Designing a minibinder for a bacterial DUF4123 domain-containing protein

An arginine stands out along one strand of this target, a bacterial DUF4123 domain-containing protein. Its backbone offers hydrogen bonds, its long side chain offers a surface to lie against, and its tip carries a positive charge.

The target sequence: MATDPLPEILSRHLFADGGARVYAVLDGAAIPDLLEKLQEYQIEPVCLYRGTLIPTLAKAAPYQVLLERESGFTHWLLQKGWGRHWGIFALGRADWRAMREHLCALTVAYSPDQQPLYFRYYDPRVLRVYLPTCDTDELWALFGPITRLLCEDEVGHVLSYRIAGGQLVSERTVLAAARSARESGDAGDA

The starting minibinder, 64 residues long: MNFYIFSFGGLSEKEIEKIIEFLKRKGLKVDAYEKDGNLIVKMKGKNDKLSDYVYDLVLDELPK

None of these binders has been made or assayed, so every structure and binding effect here is a prediction.

The arginine is the target's R172. The binder's first strand runs beside target residues L168 to V174, joined backbone to backbone through binder positions 3, 5 and 7. From the binder's second helix, D52 and Y55 reach the side chain of R172.

What happens with F3T, in the binder's first strand? Predicted binding is greatly improved. Threonine keeps the backbone hydrogen bonds to target L168 and S170 and the contact with V169, while giving up phenylalanine's contact with Q167. Binder N2 moves its hydrogen bond from target P132 to L168, binder D52 loses its salt bridge to R172, and binder Y55 loses a hydrogen bond to target D153. These contacts hardly explain the gain, but threonine branches next to the backbone, a shape that may steady the strand. F3T is carried forward.

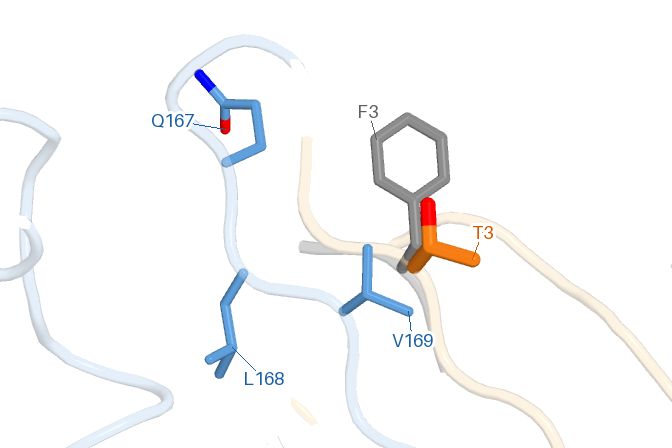
F3T beside target Q167, L168 and V169, with the old side chain gray, the new one orange and target residues blue. Dashes in these pictures mark polar contacts in a single prediction; a bond that most other predictions lack is treated as absent in the text.

How does D48T+L50F fare in the second helix? It outperforms the best design so far in silico, and both replacements stay. Aspartate only grazes target P132, whereas threonine rests against it, plausibly because an uncharged side chain better suits the proline ring. Position 50 has no lasting target contact either way. Binder N2 regains its bond to P132, and binder S7 and Y55 now meet target T173 and V174, respectively. The credit cannot be divided between the replacements.

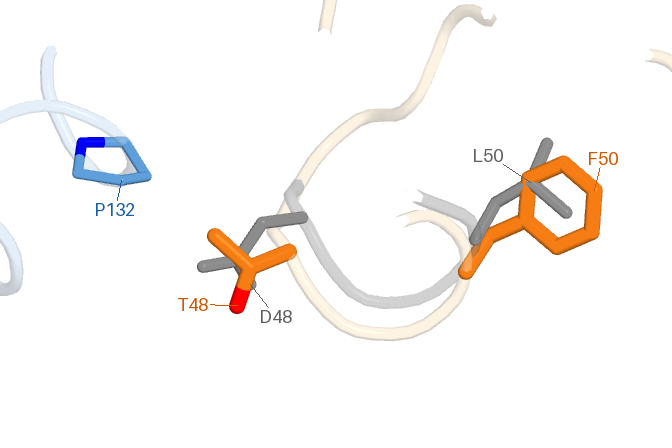
D48T+L50F, shown with target P132.

What does Y55L+P63A do? Predicted binding is essentially unchanged, so the pair is set aside. Leucine still lies against target R172 but lacks tyrosine's contact with V174, and A63 just brushes target E183. Binder D52 and D56 gain salt bridges to target R172 and R182, and binder L59 reaches R179, while S7 slips off target T173. Gains and losses may cancel.

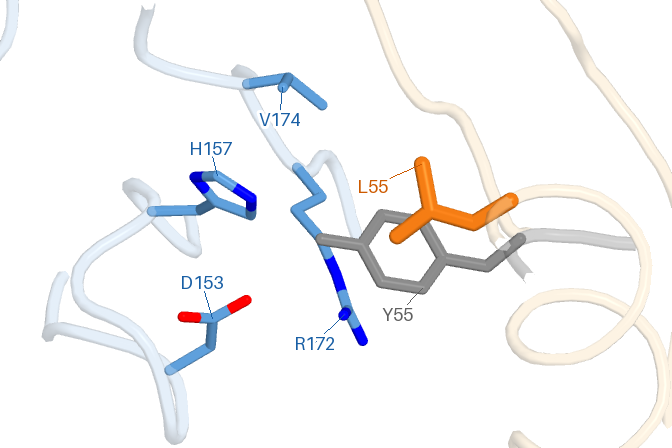
Y55L among target D153, H157, R172 and V174.

And S7K, which puts a charge on the pairing strand? The predicted effect is neutral, and serine stays. Lysine makes the same backbone bonds to target R172 and V174 and also touches T173, suggesting that this position works mainly through its backbone.

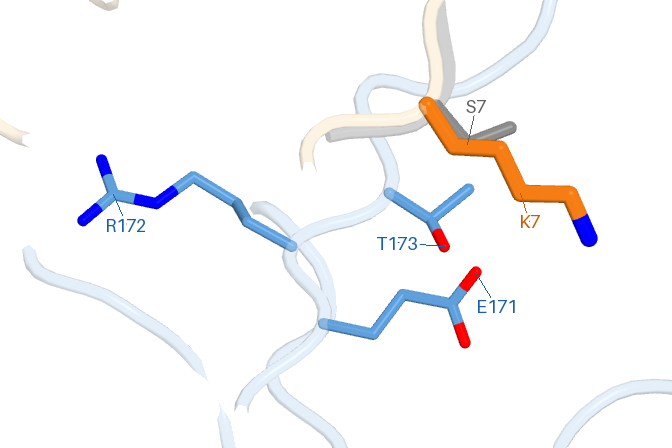
S7K alongside target E171, R172 and T173.

Where does M1N+Y55N lead? This mutant is expected to be a far weaker binder and is dropped. It cannot be placed reliably on the target, so its contacts are unknown. Beforehand, M1 only skims target Q167, while Y55 covers R172 and V174. Since leucine is tolerated at 55 in another pair, a small polar asparagine may remove needed nonpolar bulk, though M1N could contribute.

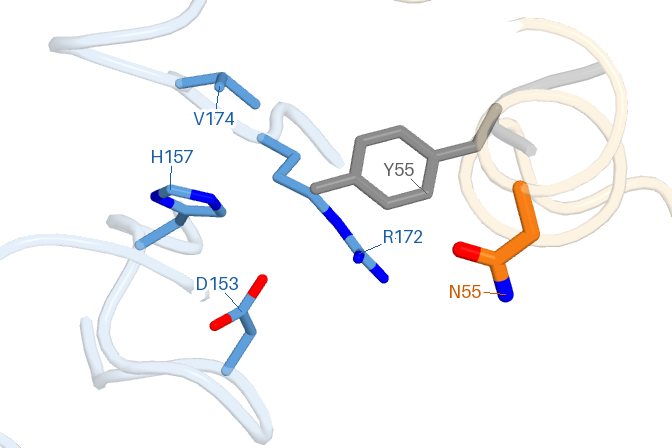
Y55N laid onto the earlier design's pose, with target D153, H157, R172 and V174.

What about I5L+K64R, two conservative replacements? Predicted affinity is lower, and neither is kept. Leucine retains the backbone bonds to target S170 and R172 and the contact with E171, while position 64 has no steady partner on the target. The contacts leave the decline unexplained. One possibility is that isoleucine, branched like threonine, holds the strand in shape better.

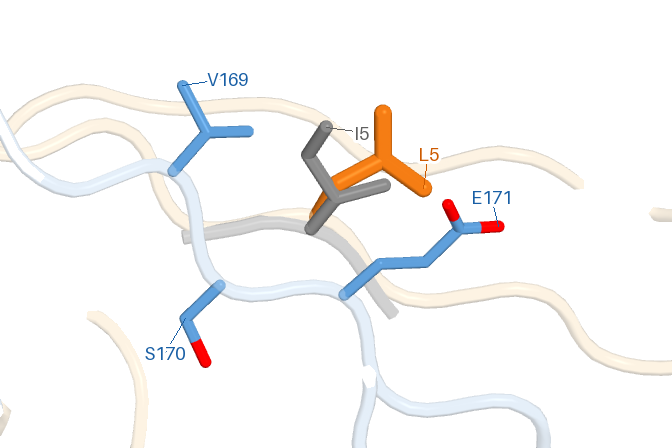
I5L next to target V169, S170 and E171.

How does the loop after the strand take G9P? Predicted binding stays about level, so glycine remains. Proline settles against target V174, which glycine scarcely reaches, but binder N2 loses its hydrogen bond to target L168, perhaps offsetting the closer fit.

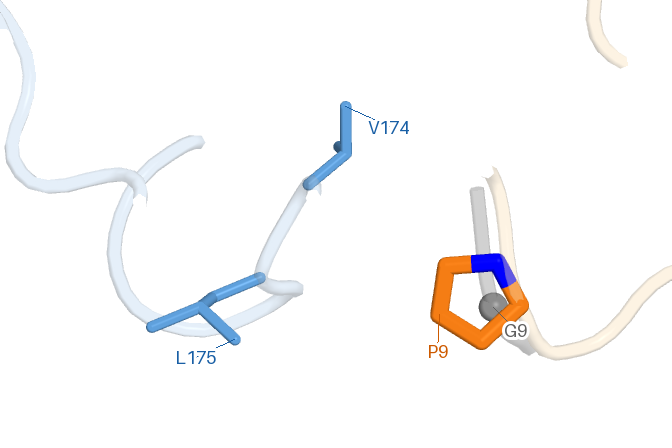
G9P near target V174 and L175.

What comes of S7K+D60E? Computed affinity is much the same, and the pair is left behind. Lysine again reproduces serine's contacts with target R172, T173 and V174, and neither acid at position 60 engages the target steadily.

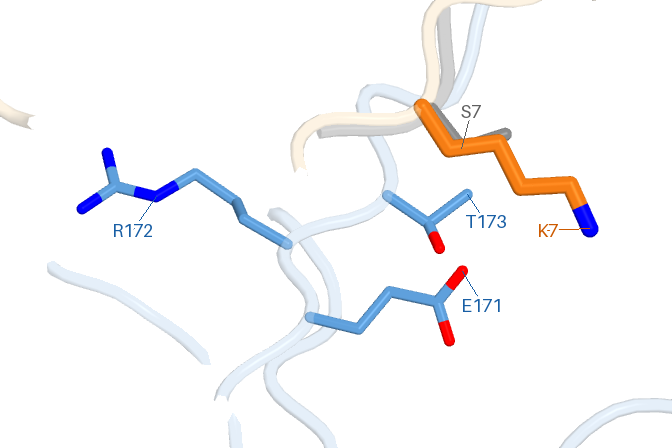
S7K with target E171, R172 and T173.

Does L59M, in the second helix, make a difference? Predicted binding is about unchanged, and leucine is retained. Leucine has no persistent target contact in this design, and methionine only brushes target V174. The binder shifts its pose and brings Y55 against target H157, without evident benefit.

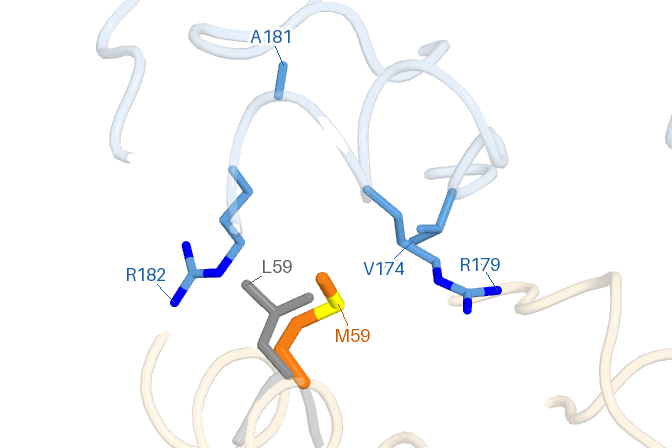
L59M with target V174, R179, A181 and R182.

What follows from F8S+L62I? The predicted effect is strongly negative, so the mutant is discarded. No dependable bound arrangement emerges. In the best design so far, F8 leans on target V174 while L62 has no regular target contact. Losing the large hydrophobic ring is therefore the likelier cause, although the pair does not isolate it.

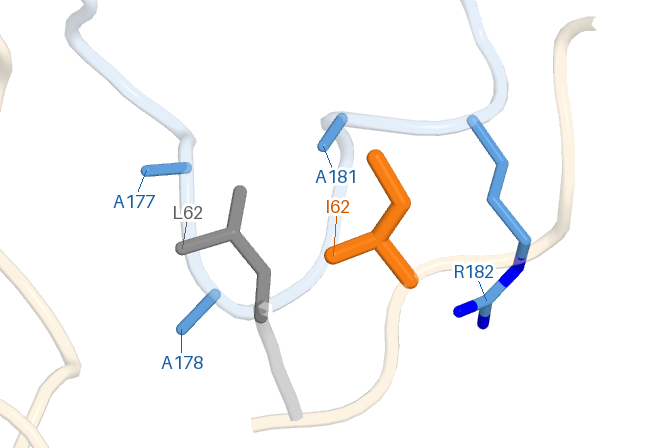
L62I laid onto the earlier design's pose, with target A177, A178, A181 and R182.

How does F6L+L59M compare? It is expected to be a stronger binder and becomes the best design so far. Leucine takes over phenylalanine's contact with target R172, and methionine now lies along target R179. Binder D52 recovers its salt bridge to R172, and Y55 meets target H157. Because L59M alone is neutral, F6L appears to matter, by itself or together with methionine. A smaller side chain may leave room for the helix to close around the arginine.

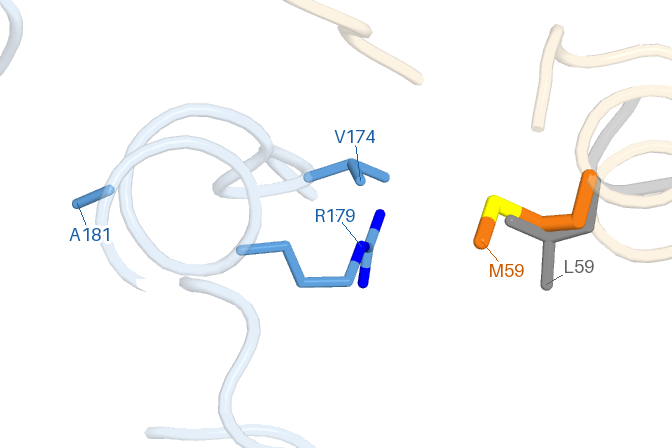
L59M beside target V174, R179 and A181.

What if N2I makes the start of the strand hydrophobic? Predicted affinity hardly moves, and asparagine stays. Its hydrogen bonds to the backbone of target P132 and L168 give way to nonpolar contact with the same residues, apparently an even trade. Elsewhere, binder M59 gains target V174, while binder M1 loses its bond to target Q167 and T48 leaves P132.

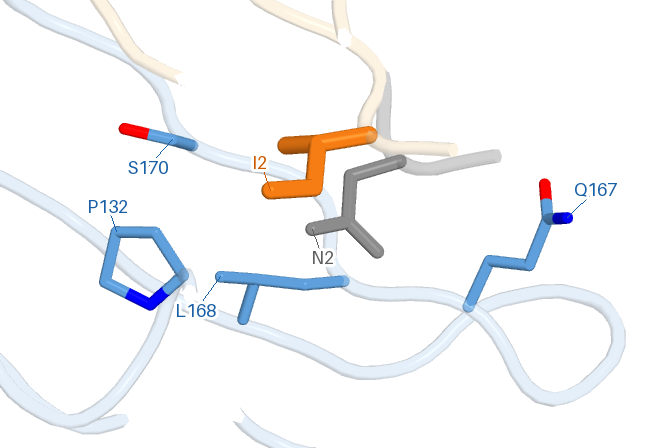
N2I among target P132, Q167, L168 and S170.

And G9I+G10D, which gives two loop glycines side chains? This mutant roughly matches the best design so far in silico and is not adopted. Where G9 skims target V174, isoleucine also skims T173, L175 and R179, and aspartate adds a contact with the target's A2. Such peripheral touches seem to count for little.

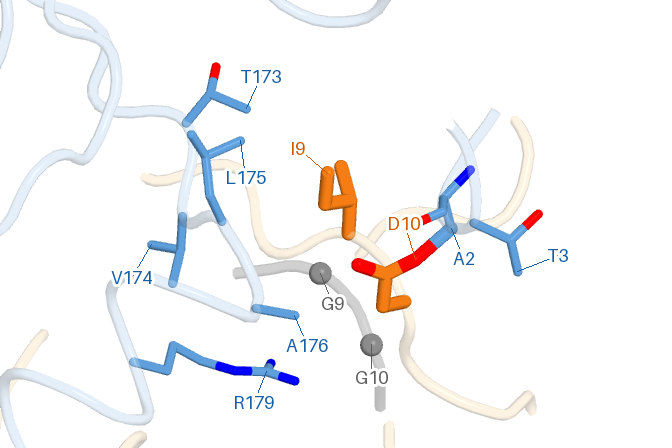
G9I+G10D with target A2, T3, T173, V174, L175, A176 and R179.

What is the effect of S7K+K46Y? Predicted binding is reduced, and both replacements are dropped. K7 preserves serine's contacts, but tyrosine lacks K46's faint touch on target P132, and binder T48 also leaves that proline. S7K is neutral in an earlier background, which casts suspicion on K46Y. Still, N2I loses the same T48 contact harmlessly, so that loss alone is a poor explanation.

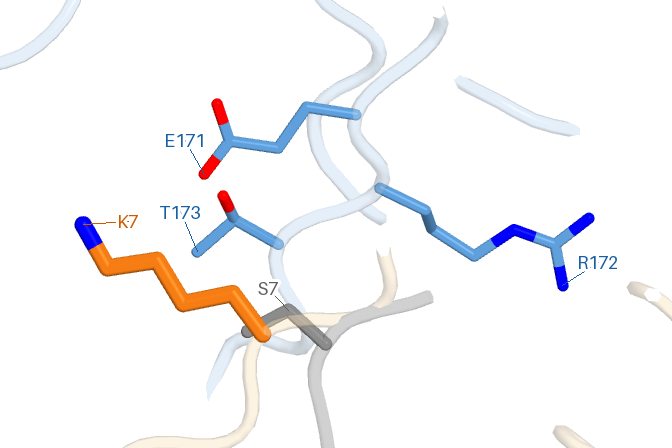
S7K next to target E171, R172 and T173.

How does F8R+K46Q turn out? It underperforms in silico by a wide margin and is not kept. Arginine still reaches target V174, but glutamine loses the light contact with target P132. The pose shifts, with binder M59 meeting V174 and M1 losing its bond to target Q167. A charged side chain is probably a poor substitute for phenylalanine beside valine. That fits the F8S mutant, though both carry a second replacement.

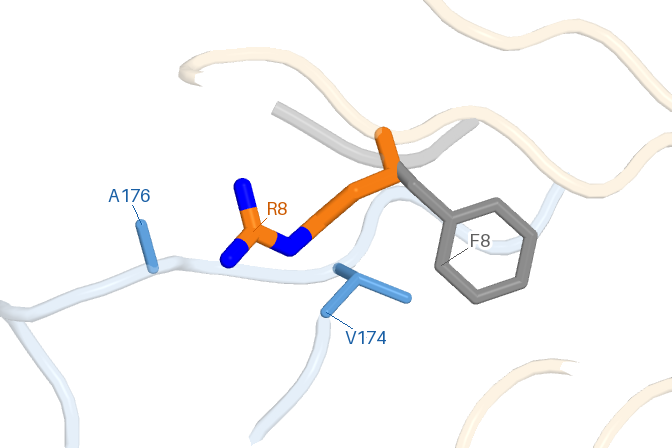
F8R near target V174 and A176.

What does D52P do in the second helix? Predicted affinity is lower, so aspartate is retained. Proline cannot form the salt bridge to target R172 and finds no other steady target contact. It also lacks the backbone hydrogen that a helix uses for bonding. Since F3T improves predicted binding despite losing this bridge, helix distortion may share the blame.

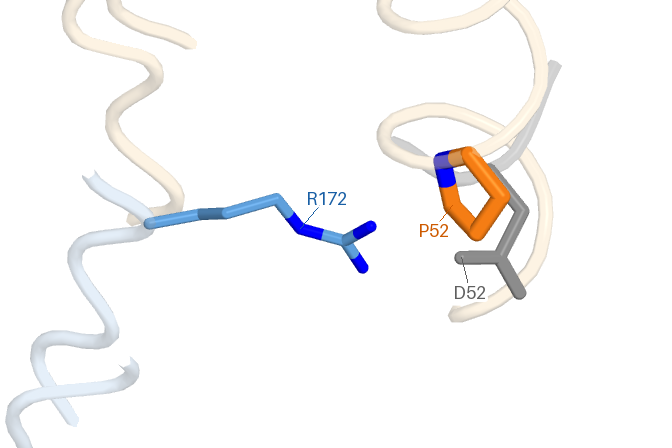
D52P with target R172.

The best design overall is F3T+F6L+D48T+L50F+M59 in place of L59, with predicted binding far above that of the start and a confidently modelled interface.

Its sequence: MNTYILSFGGLSEKEIEKIIEFLKRKGLKVDAYEKDGNLIVKMKGKNTKFSDYVYDLVMDELPK

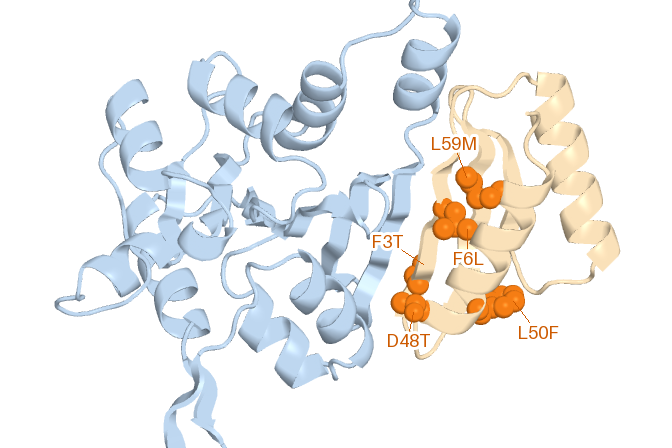
The whole final complex, with the target pale blue, the binder pale orange and side chains that differ from the start as orange spheres.

For this target, the predictions favor a binder strand whose positions 3, 5 and 7 pair with the backbone of target L168, S170, R172 and V174. Threonine suits binder position 3 and isoleucine appears to suit 5, while 7 accepts serine or lysine and 2 accepts asparagine or isoleucine. Binder Y4 rests on target S170. Leucine at 6, beside target R172, is favored together with methionine at 59, against target R179, and position 8 seems to need a large hydrophobic side chain for target V174.

On the binder's helix, the predictions favor threonine at 48 against target P132, accompanied by phenylalanine at 50, along with aspartate at 52 and a bulky tyrosine or leucine at 55 to surround R172. They argue against proline at 52 and, on the less certain evidence of paired replacements, against serine or arginine at 8, asparagine at 55, leucine at 5 and tyrosine at 46.